# Substitutions in a nanobody designed against a DUF309 domain-containing protein

Target, a DUF309 domain-containing protein from Verrucomicrobiota: MTRKSSAVAALVADFEGQRMDARYLAYFHSFNQQRFYEAHDLLEDLWLPDRNGPDGAFYKGLIQLAGAFVLLQKNRLRPADRVFELAETNLRPYPDRHQSIELGGVRAIVASWRQKLQSENFTVNPLGTAAPPDLIGPDDHNAPRTRDSGG

Starting nanobody (VHH), 125 residues: QVQLQESGGGLVQAGGSLRLSCAASGRIFSNILFGWFRQAPGKEREFVAAISWSGGITKYVDSVKGRFTISRDNSKNTVYLEMNSLKPEDTAVYYCGAADAGYADPDDPELYEYWGQGTQVTVSS

Modelled complex:
Amino acid sequence: MTRKSSAVAALVADFEGQRMDARYLAYFHSFNQQRFYEAHDLLEDLWLPDRNGPDGAFYKGLIQLAGAFVLLQKNRLRPADRVFELAETNLRPYPDRHQSIELGGVRAIVASWRQKLQSENFTVNPLGTAAPPDLIGPDDHNAPRTRDSGG
Amino acid sequence: QVQLQESGGGLVQAGGSLRLSCAASGRIFSNILFGWFRQAPGKEREFVAAISWSGGITKYVDSVKGRFTISRDNSKNTVYLEMNSLKPEDTAVYYCGAADAGYADPDDPELYEYWGQGTQVTVSS
């Protein structure tokens, strides 16, 4: 908290006291508001102490997902695609459900936005024309669906 | 925004030592990655070493491991590259770069947003 802006501190405060780490929860909220710089900054604070642990690459991949959108906001299209690729690589070893989210949705966003960049040969910034990205955070996936479990 | 200024380059005989400095100014935020890169004539810019401001990240290219040490002095906003056992193939312009440590790969120059002007290192045989 002391290393982050007052905007980041306010975002974390909204999620204090919940079962999961407030910075993890606030990442999804900030990301879905297109506050990508704040989102990556929040999660980096969680990641740094445990960057070499079993979830190090998981958090790094999510940080890079938000970072790719920061680069799109700066109109740096080829660097954004490179960071999407790094995110994809870091997330690859994890199962489809990890840390209470479905990585299928995350992987789909990465693939879709890379395709948008590549299909225009990096001449059109899709952030200005495509619907903004949306992640389903852990609160939406904490409980099993009866339909899925009943099969 | 970050401004970077390198110093400490020069001419040195093979086996010698040099210390490069990269003075940073402007808004130094907690999650900044400093990298040293080098470029010899006719070659692409090559990663040498990187260090994060706060995260303890340290990385070297294999060809300099054991000979070069990257370090920082937070009180002076300065990053150092201590180069020992220098070889003629270390001859290059050395650049200091800065990037966001959260999403930048330390060894990918395309992800660095800020660069110094470079300092020449020449290692004679």
């Amino acid at each position: 908290m002391t290393r982050k802006s007052s905007a980041v501190a306010a975002l974390v405060a909204d999620f204090e006291g919940q079962r999961m780490d407030a910075r993890y929860l606030a990442y999804f909220h900030s990301f879905n508001q297109q506050r990508f710089y704040e989102a990556h900054d929040l999660l980096e604070d969680l990641w740094l102490p445990d960057r070499n642990g079993p979830d190090g690459a998981f958090y790094k991949g999510l940080i890079q997902l938000a970072g790719a959108f920061v680069l799109l906001q700066k109109n740096r299209l080829r660097p954004a695609d490179r960071v999407f690729e790094l995110a994809e690589t870091n997330l690859r070893p994890y199962p489809d459900r990890h840390q209470s989210i479905e990585l299928g949705g995350v992987r789909a966003i990465v693939a879709s936005w890379r395709q948008k960049l590549q299909s225009e040969n990096f001449t059109v910034n899709p952030l200005g024309t495509a619907a903004p990205p949306d992640l389903i955070g852990p609160d939406d996936h904490n409980a099993p669906r009866t339909r899925d479990s009943g099969g | 925004q970050v401004q970077l200024q390198e110093s400490g380059g020069g001419l040195v005989q093979a086996g010698g030592s040099l210390r490069l400095s990269c003075a940073a100014s402007g808004r130094i935020f907690s999650n900044i990655l400093f990298g040293w890169f080098r470029q010899a004539p006719g070659k692409e810019r090559e990663f040498v070493a990187a260090i994060s401001w706060s995260g303890g990240i340290t990385k070297y290219v294999d060809s300099v491991k054991g000979r070069f040490t990257i370090s920082r002095d937070n009180s002076k906003n300065t990053v150092y590259l201590e180069m020992n056992s220098l070889k003629p193939e270390d001859t290059a312009v050395y650049y200091c770069g800065a990037a966001d440590a959260g999403y930048a790969d330390p060894d990918d120059p395309e992800l660095y947003e800020y660069w110094g002007q470079g300092t020449q290192v020449t290692v004679s045989s």

The site lay mostly on helices of the target. It comprised a stretch from Y37 to L48 rich in acidic residues, a largely nonpolar surface around G67, L71 and V83, and the basic residues K60, K74, R76 and R82. The starting nanobody engaged it chiefly through CDR3. Residues are numbered sequentially along each chain, not by an antibody scheme.

All structures and binding outcomes were computed predictions, and none was measured. Each step altered the best design so far, called the reference, and was compared with it.

## Step 1: D100Y

The net result of D100Y was no real change in predicted binding. In the binder's CDR3, D100 had packed against and hydrogen-bonded to target H40, while lying near the like charge of target E44. Tyrosine instead packed on target Y37 and hydrogen-bonded to K74, and binder N31 picked up a bond to H40. These gains and losses may have cancelled, and the starting design remained the reference.

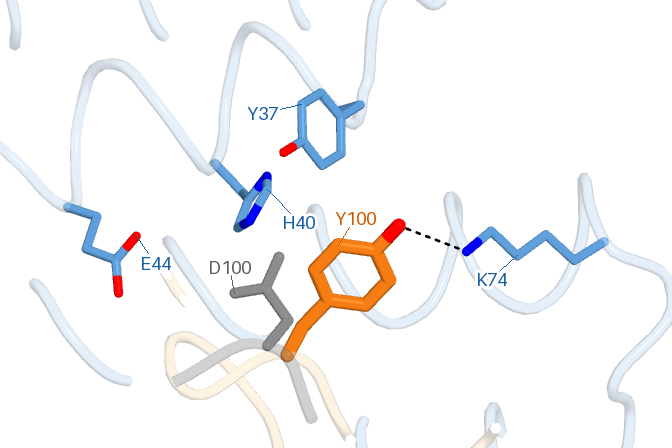
D100Y is shown with target Y37, H40, E44 and K74, with the old side chain gray, the new one orange and target residues blue. Here and below, any dashes link polar atoms that lie close in one sampled model; a bond that most other predictions lack is treated as absent in the text.

## Step 2: N31V

Between N31V and the reference, predicted binding favored the reference by a wide margin. N31, in CDR1, had rested against target E44 and hydrogen-bonded to it. Valine has no side-chain donor for a carboxylate, which may explain why the variant could not be placed reliably on the target. N31 was retained.

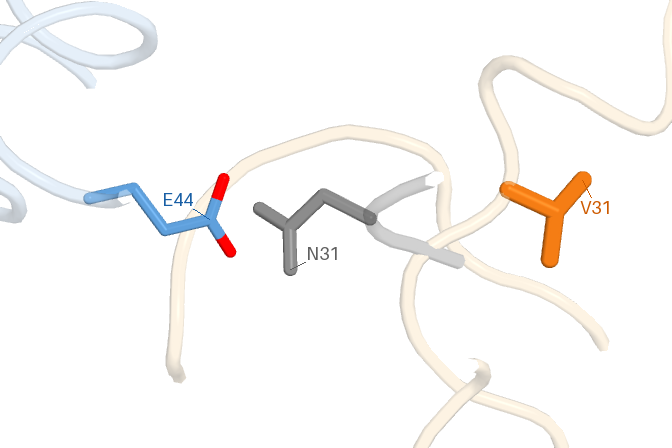
N31V is shown near target E44, with the variant laid onto the earlier design's pose.

## Step 3: I57S

Swapping in I57S left the nanobody a much weaker predicted binder. I57, in CDR2, had made no consistent contact with the target, yet the serine variant had no dependable binding pose. The contacts did not explain this, although isoleucine may have supported the loop from within the nanobody. The substitution was discarded.

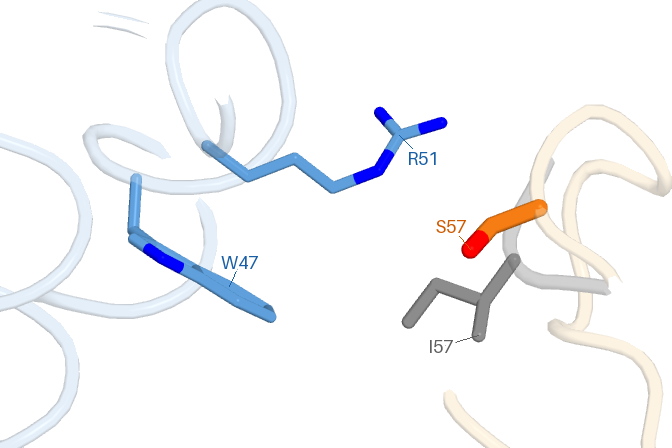
I57S is shown near target W47 and R51, with the variant laid onto the earlier design's pose.

## Step 4: S30R

The S30R variant, built from the reference, was predicted to be the stronger binder. S30, in CDR1, had only grazed target R3, whereas arginine formed a salt bridge with target D41. A long, positively charged side chain plausibly suited this acidic helix by reaching a carboxylate that serine could not. The variant became the reference.

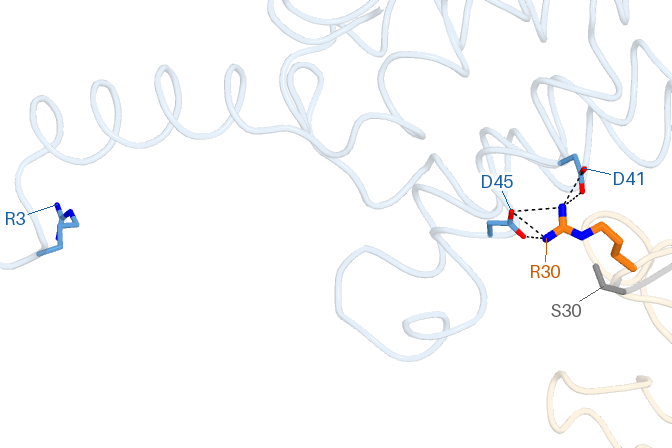
S30R is shown with target R3, D41 and D45.

## Step 5: Y103L

Y103L rendered the nanobody far less potent at binding the target in the prediction. Y103, in CDR3, had packed across target H40, Q64, G67, L71 and V83, and leucine kept only L71 and V83. Glycine leaves room on a helix surface for a broad ring, and the smaller, branched leucine probably could not fill the space over G67. Y103 stayed in place.

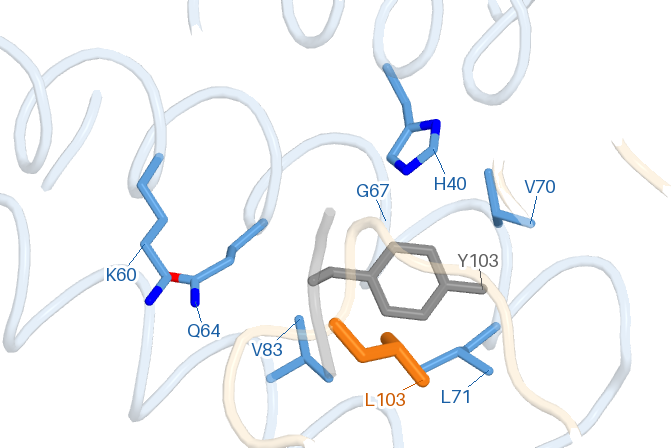
Y103L is shown with target H40, Q64, G67, L71 and V83.

## Step 6: D105E and D108E

With D105E and D108E together, the modelled interaction was reinforced. Both CDR3 aspartates had formed salt bridges with target R82. E105 gave up its bridge but still packed on target L86, while E108 kept its bridge and also packed against R82.

Glutamate carries the same charge on a longer side chain, which may have allowed a better fit around the arginine. Neither substitution was tested alone, so the gain belonged to the pair. Both were carried into the new reference.

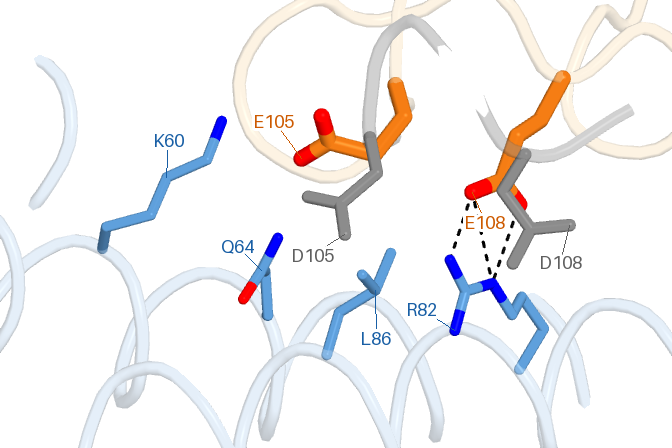
D105E and D108E are shown with target K60, Q64, R82 and L86.

## Step 7: Y103L

On the updated reference, the upshot of Y103L was much poorer predicted binding. This time leucine packed on target H40 and G67 and made a backbone hydrogen bond to Q64, but lost L71 and V83. Elsewhere, binder R30 lost its salt bridge to D41, G102 its backbone bond to K60, and L111 its packing on V83. These wider losses suggested that tyrosine helped seat the surrounding interface. The reference was unchanged.

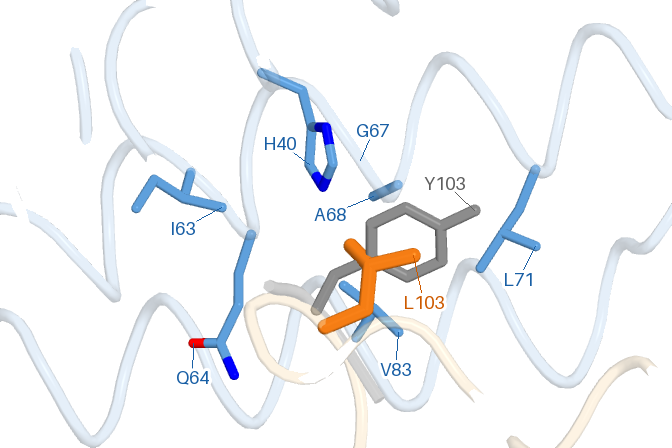
Y103L is shown with target H40, Q64, G67, L71 and V83.

## Step 8: Y112I

Y112I against the reference gave a large predicted advantage to the reference. At this CDR3 position, tyrosine and isoleucine alike only brushed target R76, so the contacts offered no explanation. The aromatic ring may have helped hold the loop in shape, and Y112 was kept.

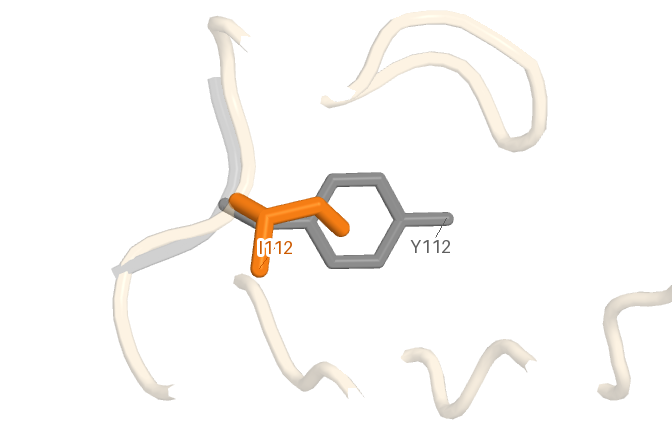
Y112I is shown, with no target residue close enough to be drawn.

## Step 9: S54G

Introducing S54G left the nanobody an about equally good binder in the model. S54, in CDR2, had made marginal contact with target L48, and glycine made no lasting contact at all. The serine side chain apparently contributed little. The variant was not adopted.

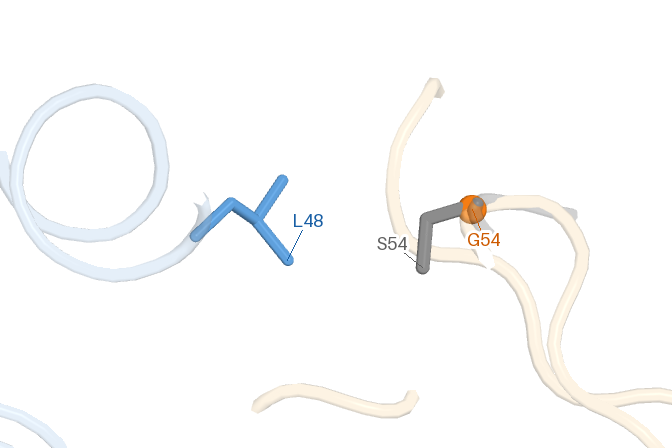
S54G is shown with target L48.

## Step 10: L111F

Made from the reference, the L111F variant was by far the weaker predicted binder. L111, in CDR3, had packed on target P79, R82 and V83. Phenylalanine kept R82 and V83 but exchanged P79 for L86. Both side chains are hydrophobic, so the loss probably reflected shape, with the larger, rigid ring fitting poorly where leucine had sat. L111 was retained.

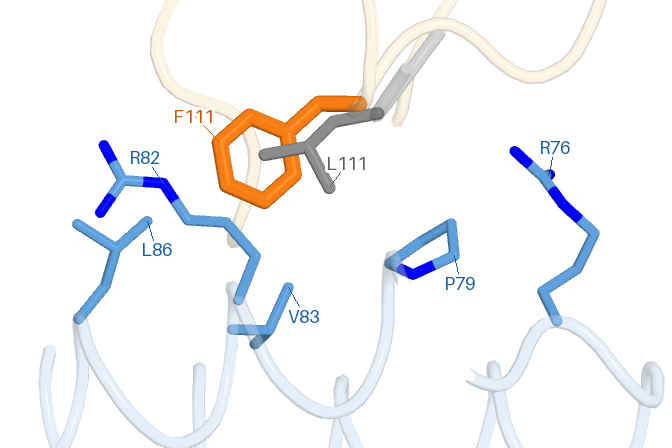
L111F is shown with target P79, R82, V83 and L86.

## Step 11: S54R

S54R made the nanobody more potent at binding the target, according to the prediction. Where serine had scarcely reached target L48, arginine packed against it and formed a salt bridge with target D45. Its aliphatic stem and charged tip suited this pairing of nonpolar and acidic neighbors. Since glycine had changed little, the gain probably came from these new contacts rather than from removing serine. The variant became the reference.

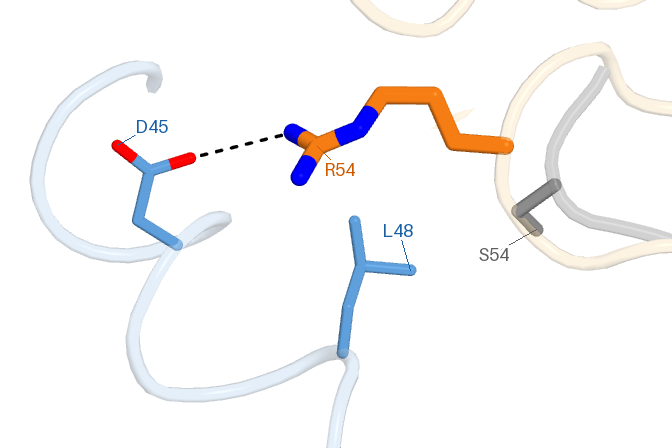
S54R is shown with target D45 and L48.

## Step 12: F29V

F29V left the modelled interaction essentially undisturbed. In CDR1, phenylalanine and valine each made only glancing contact with target Y37, so the ring appeared to add little at this edge of the site. The reference kept F29.

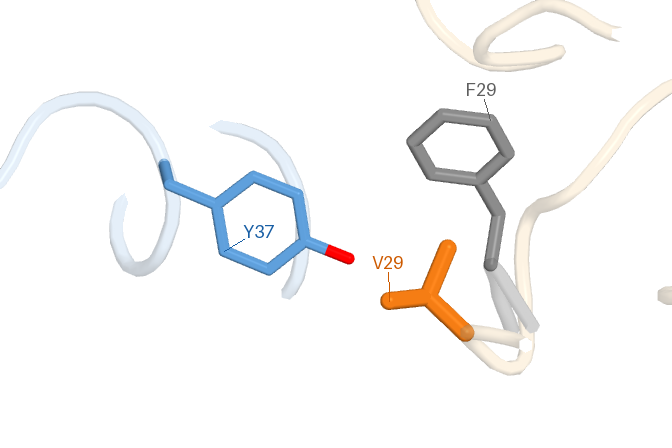
F29V is shown with target Y37.

## Step 13: L33A and G102T

The overall result of L33A with G102T was far poorer predicted binding. Position 33, in CDR1, had no stable target contact before or after. G102, in CDR3, had made backbone hydrogen bonds to target E44 and K60, and threonine held neither.

The pose shifted, so that binder R30 lost its salt bridges to D41 and D45, and D100 its hydrogen bond to H40. D100 gained a salt bridge with target K74, and Y103 gained packing on V70 and a backbone bond to Q64, but these evidently did not compensate. This step could not separate the substitutions, and neither was kept.

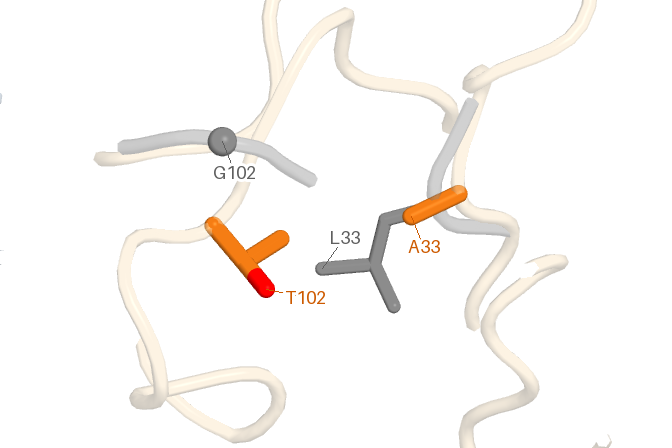
L33A and G102T are shown with the old binder laid onto the new pose and no target residue close enough to be drawn.

## Step 14: G102T

G102T alone against the reference gave the predicted advantage to the reference. Threonine packed on target H40 and E44 and kept the backbone bond to K60, but lost the one to E44. Binder A101 also lost its backbone bond to K60, and D100 its packing on H40.

Having no side chain, glycine probably let the loop lie close against the target. The loss was smaller than in step 13, suggesting that L33A had added to it there, at least in combination. G102 was retained.

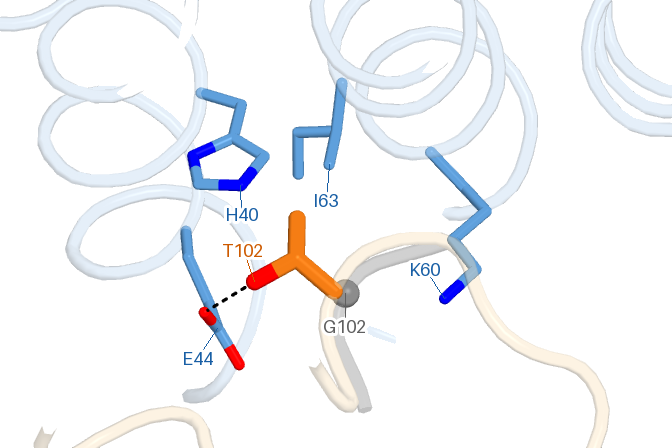
G102T is shown with target H40, E44, K60 and I63.

## Step 15: D100F and L111F

Swapping in D100F and L111F left a much weaker predicted binder. F100 packed on target Y37 in place of the aspartate's contacts with H40. F111 again traded target P79 for L86, and binder Y112 lost a backbone hydrogen bond to target R76. L111F alone had caused a large predicted loss in step 10 and could account for this one, leaving the effect of D100F unresolved. Both were discarded.

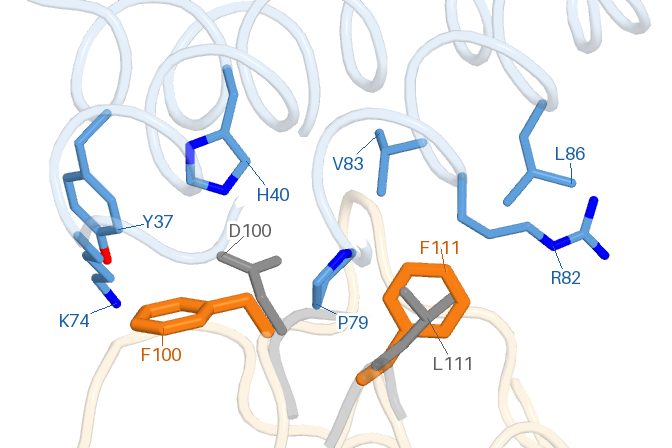
D100F and L111F are shown with target Y37, H40, P79, R82, V83 and L86.

## Step 16: Y103L

Built from the reference that now included R54, the Y103L variant was predicted to be much the weaker binder. Leucine packed only on target G67 and L71. Binder E105 gained a hydrogen bond to Q64, but D100 lost its packing on H40, and the backbone bonds from G102 to K60 and from Y112 to R76 disappeared. In every background, leucine covered only part of the tyrosine's footprint, which supported a need for a broad side chain. Y103 was kept.

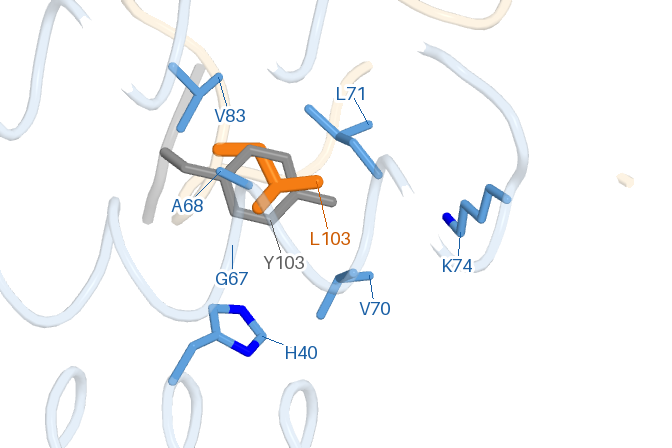
Y103L is shown with target H40, G67, L71 and V83.

## Step 17: E113K

E113K rendered the nanobody far less potent in predicted binding. E113, in CDR3, had formed a salt bridge with target K74, and the lysine variant yielded no trustworthy pose. Reversing the charge presumably replaced attraction with repulsion near target K74 and R76. E113 was retained.

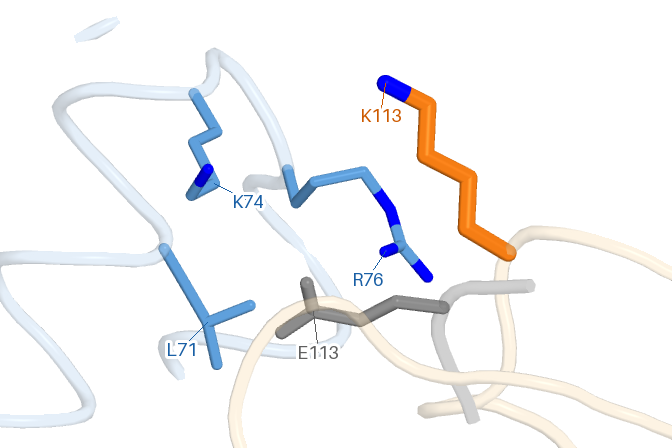
E113K is shown near target L71, K74 and R76, with the variant's lysine in place of glutamate.

## Step 18: D100N

Under D100N, the computed interaction was largely undisturbed. Asparagine kept the hydrogen bond to target H40 and removed the like charge near E44, but lost the packing on H40. As with tyrosine in step 1, removing the charge brought no net gain, suggesting that any repulsion was minor or offset by lost contact. The reference was unchanged.

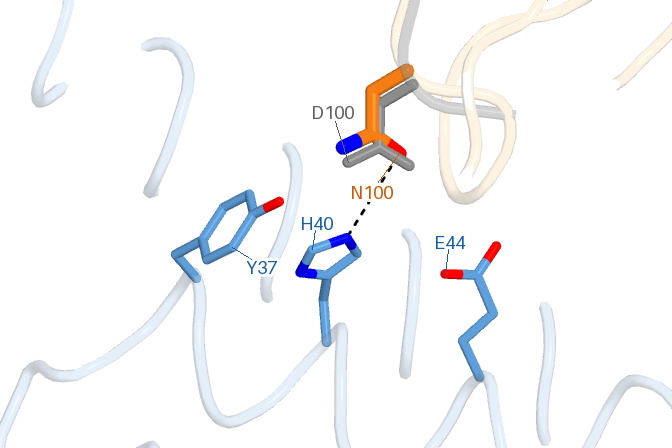
D100N is shown with target Y37, H40 and E44.

## The final design

The best design was the reference established in step 11, carrying S30R, S54R, D105E and D108E. It was predicted to bind far better than the starting nanobody, with a confidently modelled interface.

Final sequence: QVQLQESGGGLVQAGGSLRLSCAASGRIFRNILFGWFRQAPGKEREFVAAISWRGGITKYVDSVKGRFTISRDNSKNTVYLEMNSLKPEDTAVYYCGAADAGYAEPDEPELYEYWGQGTQVTVSS

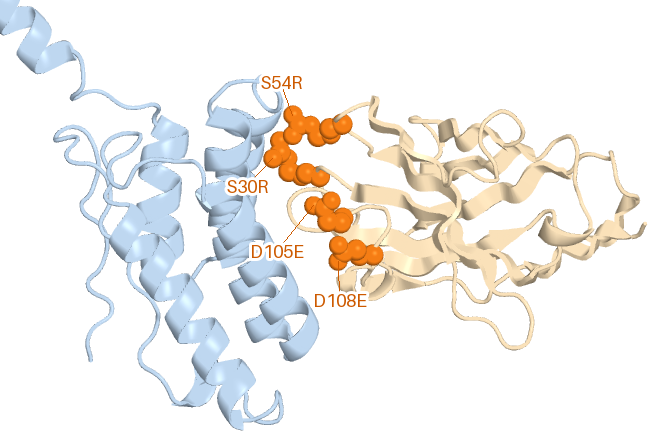
The whole final complex is shown with the target pale blue, the binder pale orange and the side chains that differ from the start as orange spheres.

## What the predictions favored

The predictions favored a CDR3 core with a broad aromatic side chain at binder position 103, spanning target H40 to V83, and leucine at 111 against P79, R82 and V83. Glycine was preferred to threonine at 102, where the backbone bonded to target E44 and K60.

Around this core, they favored complementary charge. Arginines at binder positions 30 and 54 met target D41 and D45, while glutamates at 108 and 113 met R82 and K74. Glutamate at 105 lay on target L86 and was favored jointly with E108. Position 100 tolerated aspartate, asparagine or tyrosine, and position 29 tolerated valine.

The predictions argued against leucine at 103, phenylalanine at 111, a positive charge at 113 and valine in place of N31. They also disfavored I57S and Y112I, showing that a side chain with little target contact was not necessarily free to change.